The target is a DUF302 domain-containing protein from Thermoanaerobacter: MFDFTLTTYKKTKELIEDLKKELKEENFGVLWEFELHKKLAEKGLPYNHSVTILEVCNPNAAAKIIAIDPMASYFLPCKIVIIEDTKETKVGVLKLAQLFSHMDSDNVEIKDIAKEIEERLIKIINKVV

The starting binder is an antibody Fv: VH: QVQLQESGPGLVKPSETLSLTCTVSGFSVSKYPWHWVRQAPGKGLEWLGVIADPERTNYNTPFTSRLTISVDTSKNQFSLKLSSVTAADTAVYYCARSYHRIIDHWGQGTLVTVSS VL: EIVLTQSPDFQSVTPKEKVTITCRASQSVYNRLHWYQQKPDQSPKLLIKHATELESGIPSRFSGSGSGTDFTLTINSLEAEDAATYYCQQSATVLPTFGQGTKLEIK

This is the structural model for those sequences.
Amino acid sequence: MFDFTLTTYKKTKELIEDLKKELKEENFGVLWEFELHKKLAEKGLPYNHSVTILEVCNPNAAAKIIAIDPMASYFLPCKIVIIEDTKETKVGVLKLAQLFSHMDSDNVEIKDIAKEIEERLIKIINKVV
Amino acid sequence: QVQLQESGPGLVKPSETLSLTCTVSGFSVSKYPWHWVRQAPGKGLEWLGVIADPERTNYNTPFTSRLTISVDTSKNQFSLKLSSVTAADTAVYYCARSYHRIIDHWGQGTLVTVSS
Amino acid sequence: EIVLTQSPDFQSVTPKEKVTITCRASQSVYNRLHWYQQKPDQSPKLLIKHATELESGIPSRFSGSGSGTDFTLTINSLEAEDAATYYCQQSATVLPTFGQGTKLEIK
Repeated sequence: MFDFTLTTYKKTKELIEDLKKELKEENFGVLWEFELHKKLAEKGLPYNHSVTILEVCNPNAAAKIIAIDPMASYFLPCKIVIIEDTKETKVGVLKLAQLFSHMDSDNVEIKDIAKEIEERLIKIINKVV
Repeated sequence: QVQLQESGPGLVKPSETLSLTCTVSGFSVSKYPWHWVRQAPGKGLEWLGVIADPERTNYNTPFTSRLTISVDTSKNQFSLKLSSVTAADTAVYYCARSYHRIIDHWGQGTLVTVSS
Repeated sequence: EIVLTQSPDFQSVTPKEKVTITCRASQSVYNRLHWYQQKPDQSPKLLIKHATELESGIPSRFSGSGSGTDFTLTINSLEAEDAATYYCQQSATVLPTFGQGTKLEIK
């Protein structure tokens, strides 16, 4: 299973405000906020869920990983995905350590950094739901 | 102090609607999510559904066509209606509250028997 | 749906023994796993929240451990009143699920 996902009754707006606060405390920056459902609607392709993607980055961790193997850029920056419908809001991340296990290099340092990042993001998500 | 009490008929005929009410004391019914959970004799706990507010009801998948949970704020009560009952719906029915998504308070439970 | 599988379904136990009960989740719930005790003819009672946090008023012989998918409830030095059925419950989703239960009986 590629994801860790929790659900909440919070709406997307409140959830993002809480996420940004907790991400900052953990030294993650929010690089991009993308409302996929709004982009689809602008193109005449309505979608019945709210889908927001946050691209987040811990710069020190990203710099270490890229210095070891720049092919890790395929998996960076980390994404937090928020999917809201009328019943619930889903919030989740990819399991970054599991994704890096598919890279050709068997680098223990990258795997350890990825696992720490993943655990910190899971803790942040758990705190805000 | 939150207290929950189930009430309703203990006997319901097959094909009829099982109707239960939970009376909440000590706090407003509008402040928390409220759950129904049942337990068939000798079996485990089965979660039926929750109401957090009138627009936020969620039902366990097998019950989506038969179950309605509603709230009456004027009486500080919430209720369960389960339509088209069979003997398989014989159980002890519990009302419950959750706080921070943990079910922390339970009613005493009421046995409902579905029999001719 | 997150399925919780408890083990064992039933255990005959002797007072003062250490008892362990497990709960395995079909996907990670992080620490959002809670334990309940249900004595015969009684309502369930919350014992442990968030995998490890003992609820107020619960004896210290009860403890919980685990994270992710694998969780354990431990009773150190079992007492006769601990004969009950124990359930795990997840709150990773707004739709809770329960394990099938573990019944402890005194020998």

The site runs along a target strand, F4 to T8, into the loop carrying Y9 and K11, with I122 and N126 on a nearby helix. CDR-L3 lies against the strand, CDR-L1 spans strand and helix, CDR-H2 covers target Y9, and CDR-H3 reaches target T7. Binder residues are marked H: (heavy) or L: (light) and numbered sequentially along each chain; unprefixed residues are the target's. Nothing here is measured: all structures and effects on binding are computed.

Trial 1 makes H:N58D/L:N31S in the starting binder, replacing asparagines that hydrogen-bond to target Y9 and N126, respectively. The pair is predicted to render the binder far less potent at binding the target. No reliable bound structure emerges. Either hydrogen bond may matter, or the new charge may be unwelcome, and the start remains the working design.

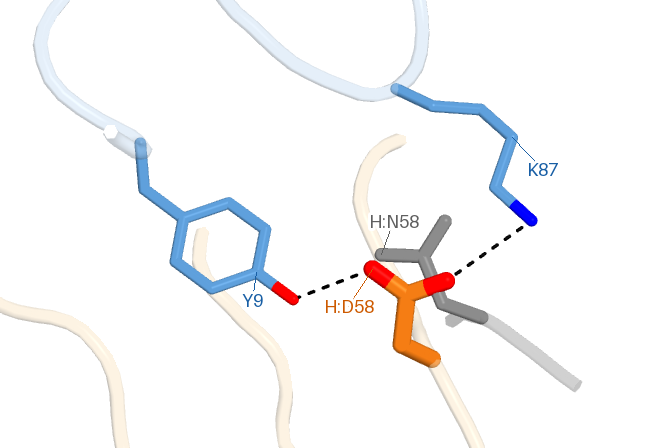
H:N58D near target Y9 and K87, with the old side chain gray, the new one orange and target residues blue. The close-ups each come from a single predicted structure, whose polar contacts are dashed; the text goes by what most predictions agree on, which may be fewer bonds.

Trial 2 is H:R56M/L:Q27W. H:R56 hydrogen-bonds to the Y9 backbone and rests against Y9 and the like-charged K11, while L:Q27 touches M1. Predicted affinity after these changes is greatly reduced, and both are dropped. The variant cannot be placed on the target with confidence. Methionine cannot supply arginine's hydrogen bond, though the bulky tryptophan could also be responsible.

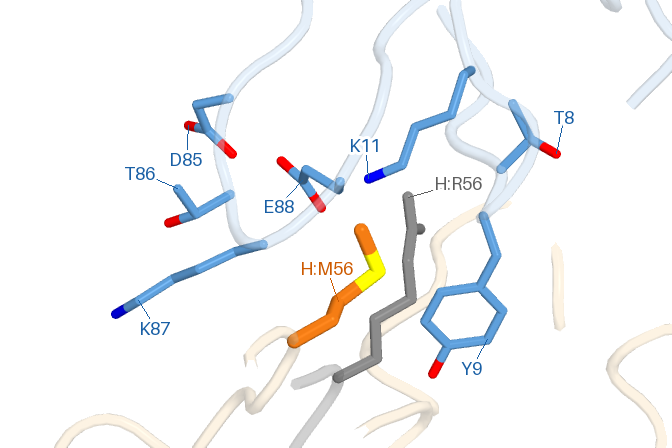
H:R56M among target Y9, K11, T86 and K87.

Trial 3 is H:R101Q, at a CDR-H3 arginine that hydrogen-bonds to the T7 backbone. The binder is expected to hold the target far more tightly than the working design does, and the change is carried forward. Glutamine keeps the bond. Elsewhere, H:P33 meets Y9, and H:R56 gains a salt bridge to E84 and a hydrogen bond to the T86 backbone. A shorter, neutral donor may let the heavy chain settle more favorably.

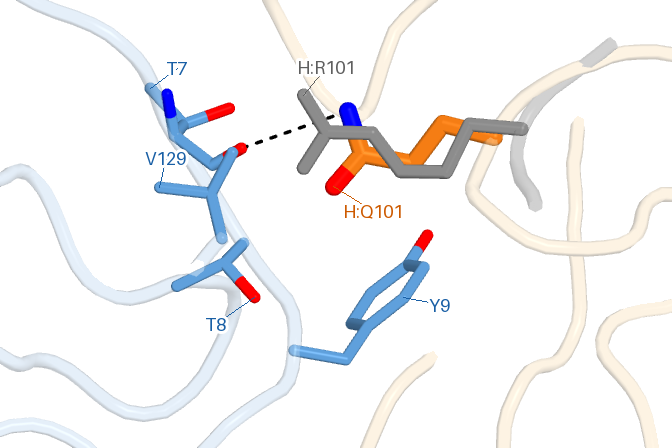
H:R101Q beside target T7, T8, Y9 and V129.

Trial 4, H:Q101Y/L:A92Q, alters two partners of the T7 backbone, with L:A92 bonding through its own backbone. In the model this renders the binder much less potent, so neither change stays. There is no dependable complex to inspect, but both side chains grow, and either might crowd the strand.

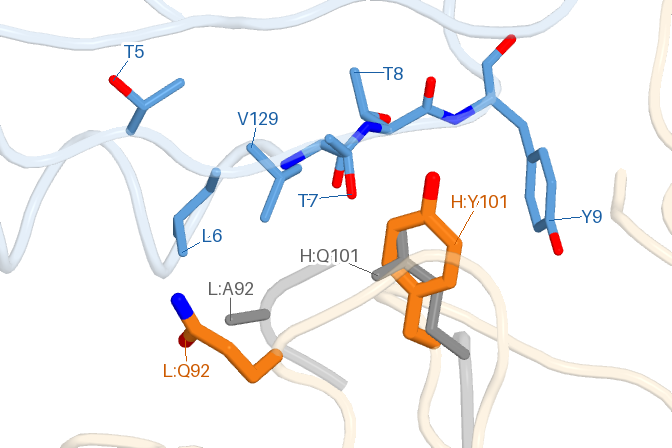
H:Q101Y/L:A92Q along target T5 to Y9, with V129.

Trial 5 is L:Y30H/L:A92V. The tyrosine lies across F4, I122 and N126, and the alanine pairs with the T7 backbone. Computed affinity is reduced, and the working design stands. Histidine retains F4 and I122 but loses N126; valine keeps the backbone bond and adds L6. H:V50 reaches Y9 and H:H100 reaches V129, while L:Q27 and L:S28 leave M1 and F4. The new contacts apparently do not make up for a looser CDR-L1.

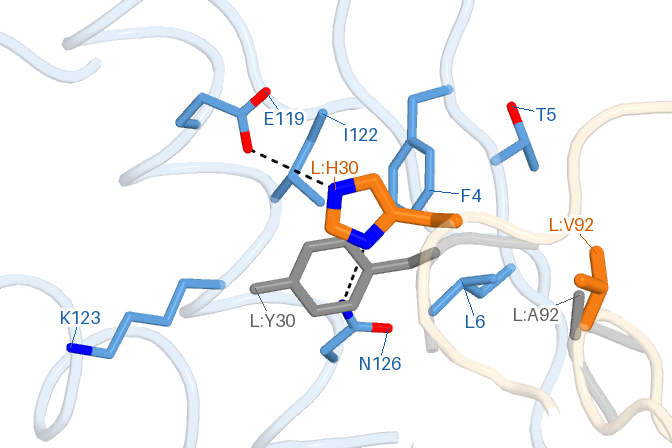
L:Y30H/L:A92V with target F4, L6, I122 and N126.

Trial 6, L:Y30F, removes only the hydroxyl from that ring over F4, I122 and N126. The modelled hold on the target is looser than the working design's, so tyrosine stays. Phenylalanine touches the same three residues, leaving the loss unexplained by contacts. Together with trial 5, this suggests that an aromatic ring alone is not enough.

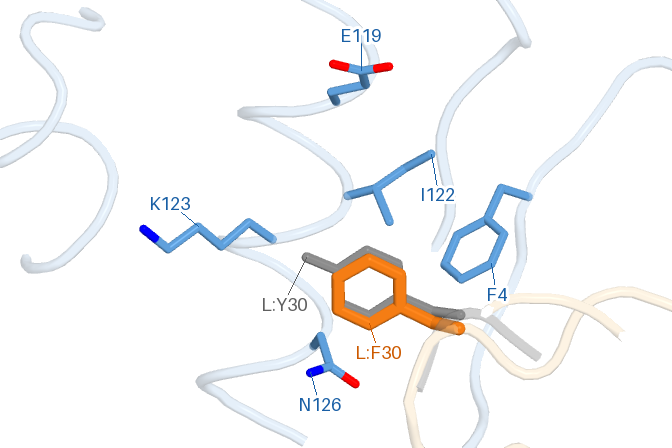
L:Y30F against target F4, I122, K123 and N126.

Trial 7 is L:R32F. The arginine leans on target L6 and hydrogen-bonds to both the backbone and side chain of N126. The change is predicted to make the binder far less potent and is set aside. No convincing binding arrangement is found. Phenylalanine offers a nonpolar surface but no side-chain donors, so losing the bonds to N126 is a likely cause.

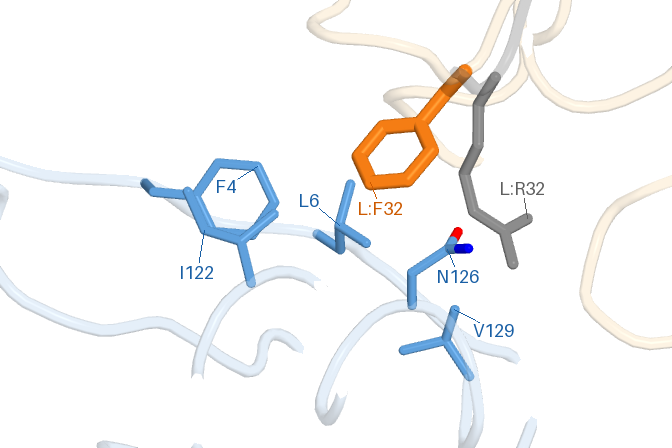
L:R32F near target L6, N126 and V129.

Trial 8 is H:A52V/L:T93Q, where alanine sits against Y9 and threonine against T7. Predicted affinity improves, and both changes join the working design. Valine stays on Y9, whereas glutamine only grazes T7. H:P33 leaves Y9, and H:R56 loses its K11 packing and E84 salt bridge. Valine may cover the tyrosine ring more fully, but neither change is tried alone, and the contacts do not clearly account for the gain.

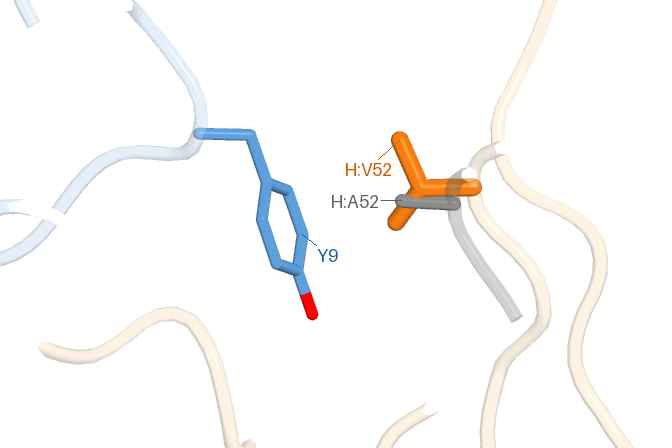
H:A52V beside target Y9.

Trial 9 is H:R56D/L:S28W. The arginine still bonds to the Y9 backbone close to positively charged K11, and the serine touches F4. The binder is expected to hold on far more loosely than the working design, which is retained. Aspartate loses the Y9 bond and only brushes K11 and T86, while tryptophan covers F4 and I122. Arginine's reach and hydrogen bonding may be worth more than a charge complementary to K11, although tryptophan could share the blame.

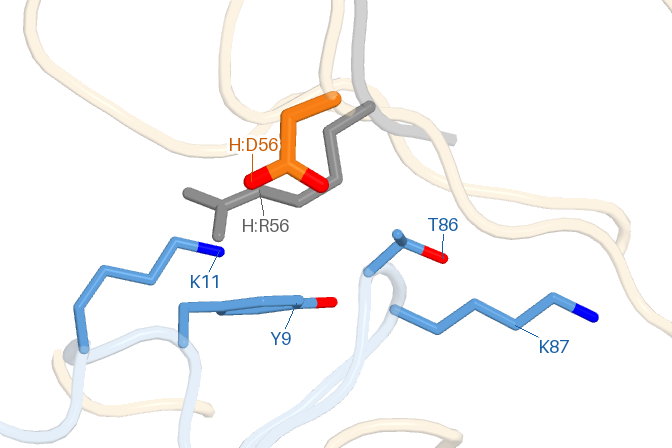
H:R56D with target Y9, K11, T86 and K87.

Trial 10 is H:P54D/L:Q93F. The proline has no consistent target contact, and the glutamine is at the margin of T7. Together the changes render the binder more potent in the prediction, and both are kept. Phenylalanine rests against T7, aspartate just reaches K11, and H:R56 now lies along K87 and bonds to its backbone. The gain could come from the ring covering threonine's methyl group, from an acid easing the positive charge around K11, or from both.

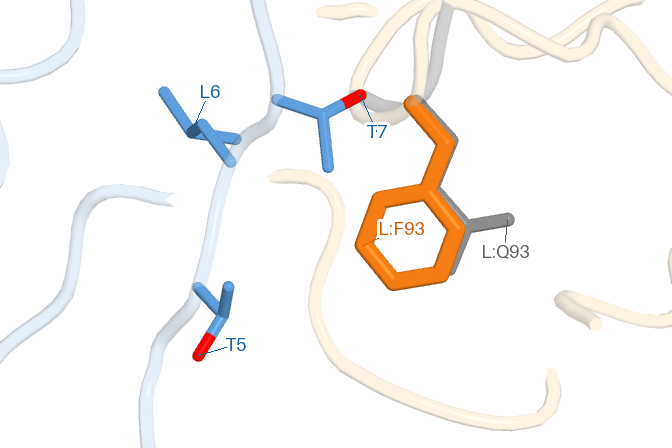
L:Q93F alongside target T5, L6 and T7.

Trial 11 is L:R32Y/L:V94E. The arginine contacts L6 and bonds to N126; the valine bonds to T7 through its backbone and nestles among T7, T8, Y9 and E88. Computed affinity falls sharply, and the pair is discarded. The model gives no trustworthy complex. Tyrosine may fall short as phenylalanine does at L:32, and glutamate probably puts a negative charge near E88.

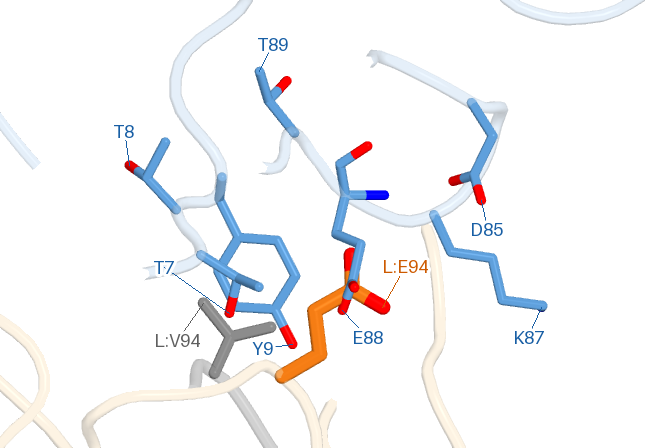
L:V94E, overlaid on the working design's pose, among target T7, T8, Y9 and E88.

Trial 12, H:Q101R, restores the starting arginine where glutamine by now only skims T7, T8 and V129. The predicted hold is far looser than the working design's, so glutamine remains. The variant has no reliable placement. The result agrees with trial 3 and suggests that arginine's length or charge is costly here, even where the residue it replaces makes little contact.

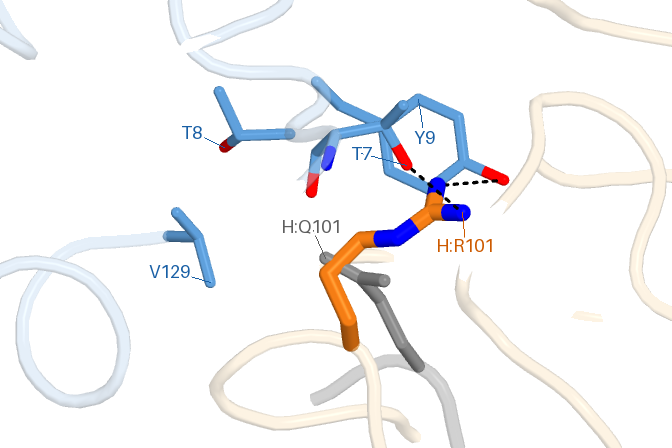
H:Q101R beside target T7, T8, Y9 and V129.

Trial 13, H:Q101N/L:F93T, shortens that lightly engaged glutamine and replaces the ring resting on T7. The pair is modelled as making the binder less potent and is not adopted. Asparagine hydrogen-bonds to the T7 backbone, threonine scarcely meets T7, and L:R32 loses its packing against N126. Lost packing may outweigh the added bond, but the two changes cannot be separated.

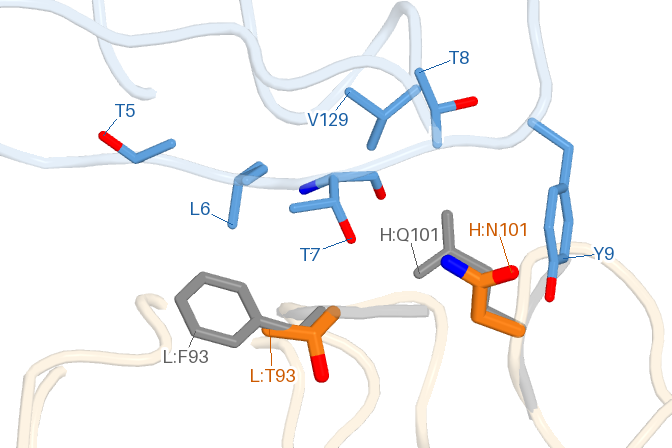
H:Q101N/L:F93T along target T5 to Y9, with V129.

Trial 14, L:V94I, adds one carbon to the valine among T7, T8, Y9 and E88. Expected affinity is reduced, and valine is kept. Isoleucine preserves those neighbors and the backbone bond to T7, while the bond to the K87 backbone passes from H:R56 to H:N58. The contacts offer no clear cause; the space may simply fit valine better.

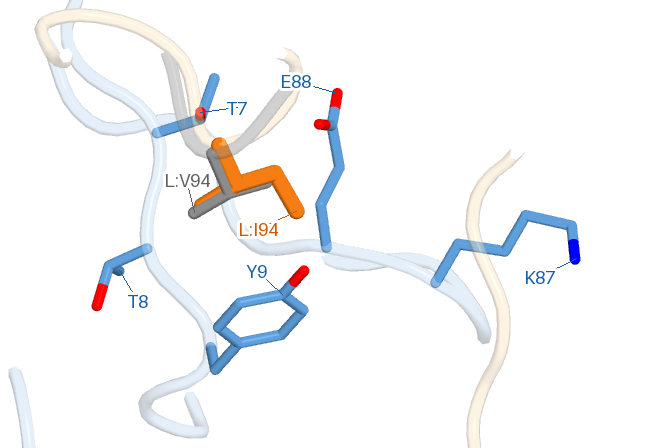
L:V94I among target T7, T8, Y9, K87 and E88.

The best-ranked variant is the working design from trial 10, which carries H:A52V/H:P54D/H:R101Q/L:T93F. Its interface is modelled with confidence, and it is predicted to bind far better than the start.

Its sequence is: VH: QVQLQESGPGLVKPSETLSLTCTVSGFSVSKYPWHWVRQAPGKGLEWLGVIVDDERTNYNTPFTSRLTISVDTSKNQFSLKLSSVTAADTAVYYCARSYHQIIDHWGQGTLVTVSS VL: EIVLTQSPDFQSVTPKEKVTITCRASQSVYNRLHWYQQKPDQSPKLLIKHATELESGIPSRFSGSGSGTDFTLTINSLEAEDAATYYCQQSAFVLPTFGQGTKLEIK

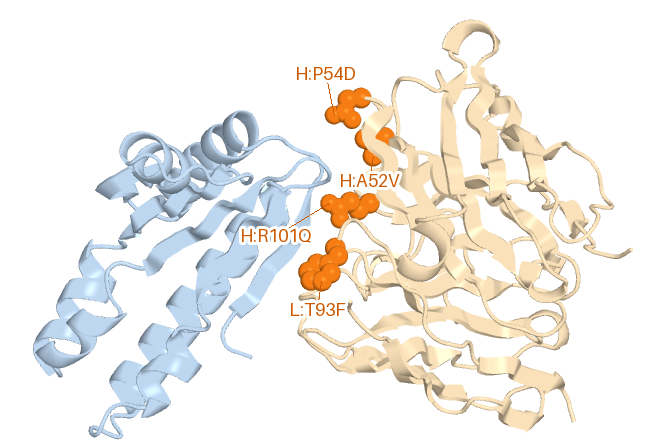
The whole final complex, with the target pale blue, the binder pale orange and side chains that differ from the start as orange spheres.

The predictions favor a binder that grips target T7 through the backbones of L:A92 and L:V94, with support on either side. Toward the helix, they favor tyrosine at L:30 over F4, I122 and N126, and arginine at L:32 bonding to N126 alongside L:N31. Toward the loops, they favor a long donor, H:R56, reaching the backbones of Y9 and K87. Valine suits L:94, and neutral glutamine at H:101 gives the clearest isolated gain. A small hydrophobic residue at H:52, an acid at H:54 and an aromatic at L:93 also feature in the preferred design, though these, like H:R56, L:N31 and L:A92, are judged only through paired changes.

The single changes to avoid, by prediction, are arginine at H:101, phenylalanine at L:30 or L:32, and isoleucine at L:94. Paired changes add less certain warnings against acids at H:56, H:58 or L:94, and against more bulk at L:92 or H:101.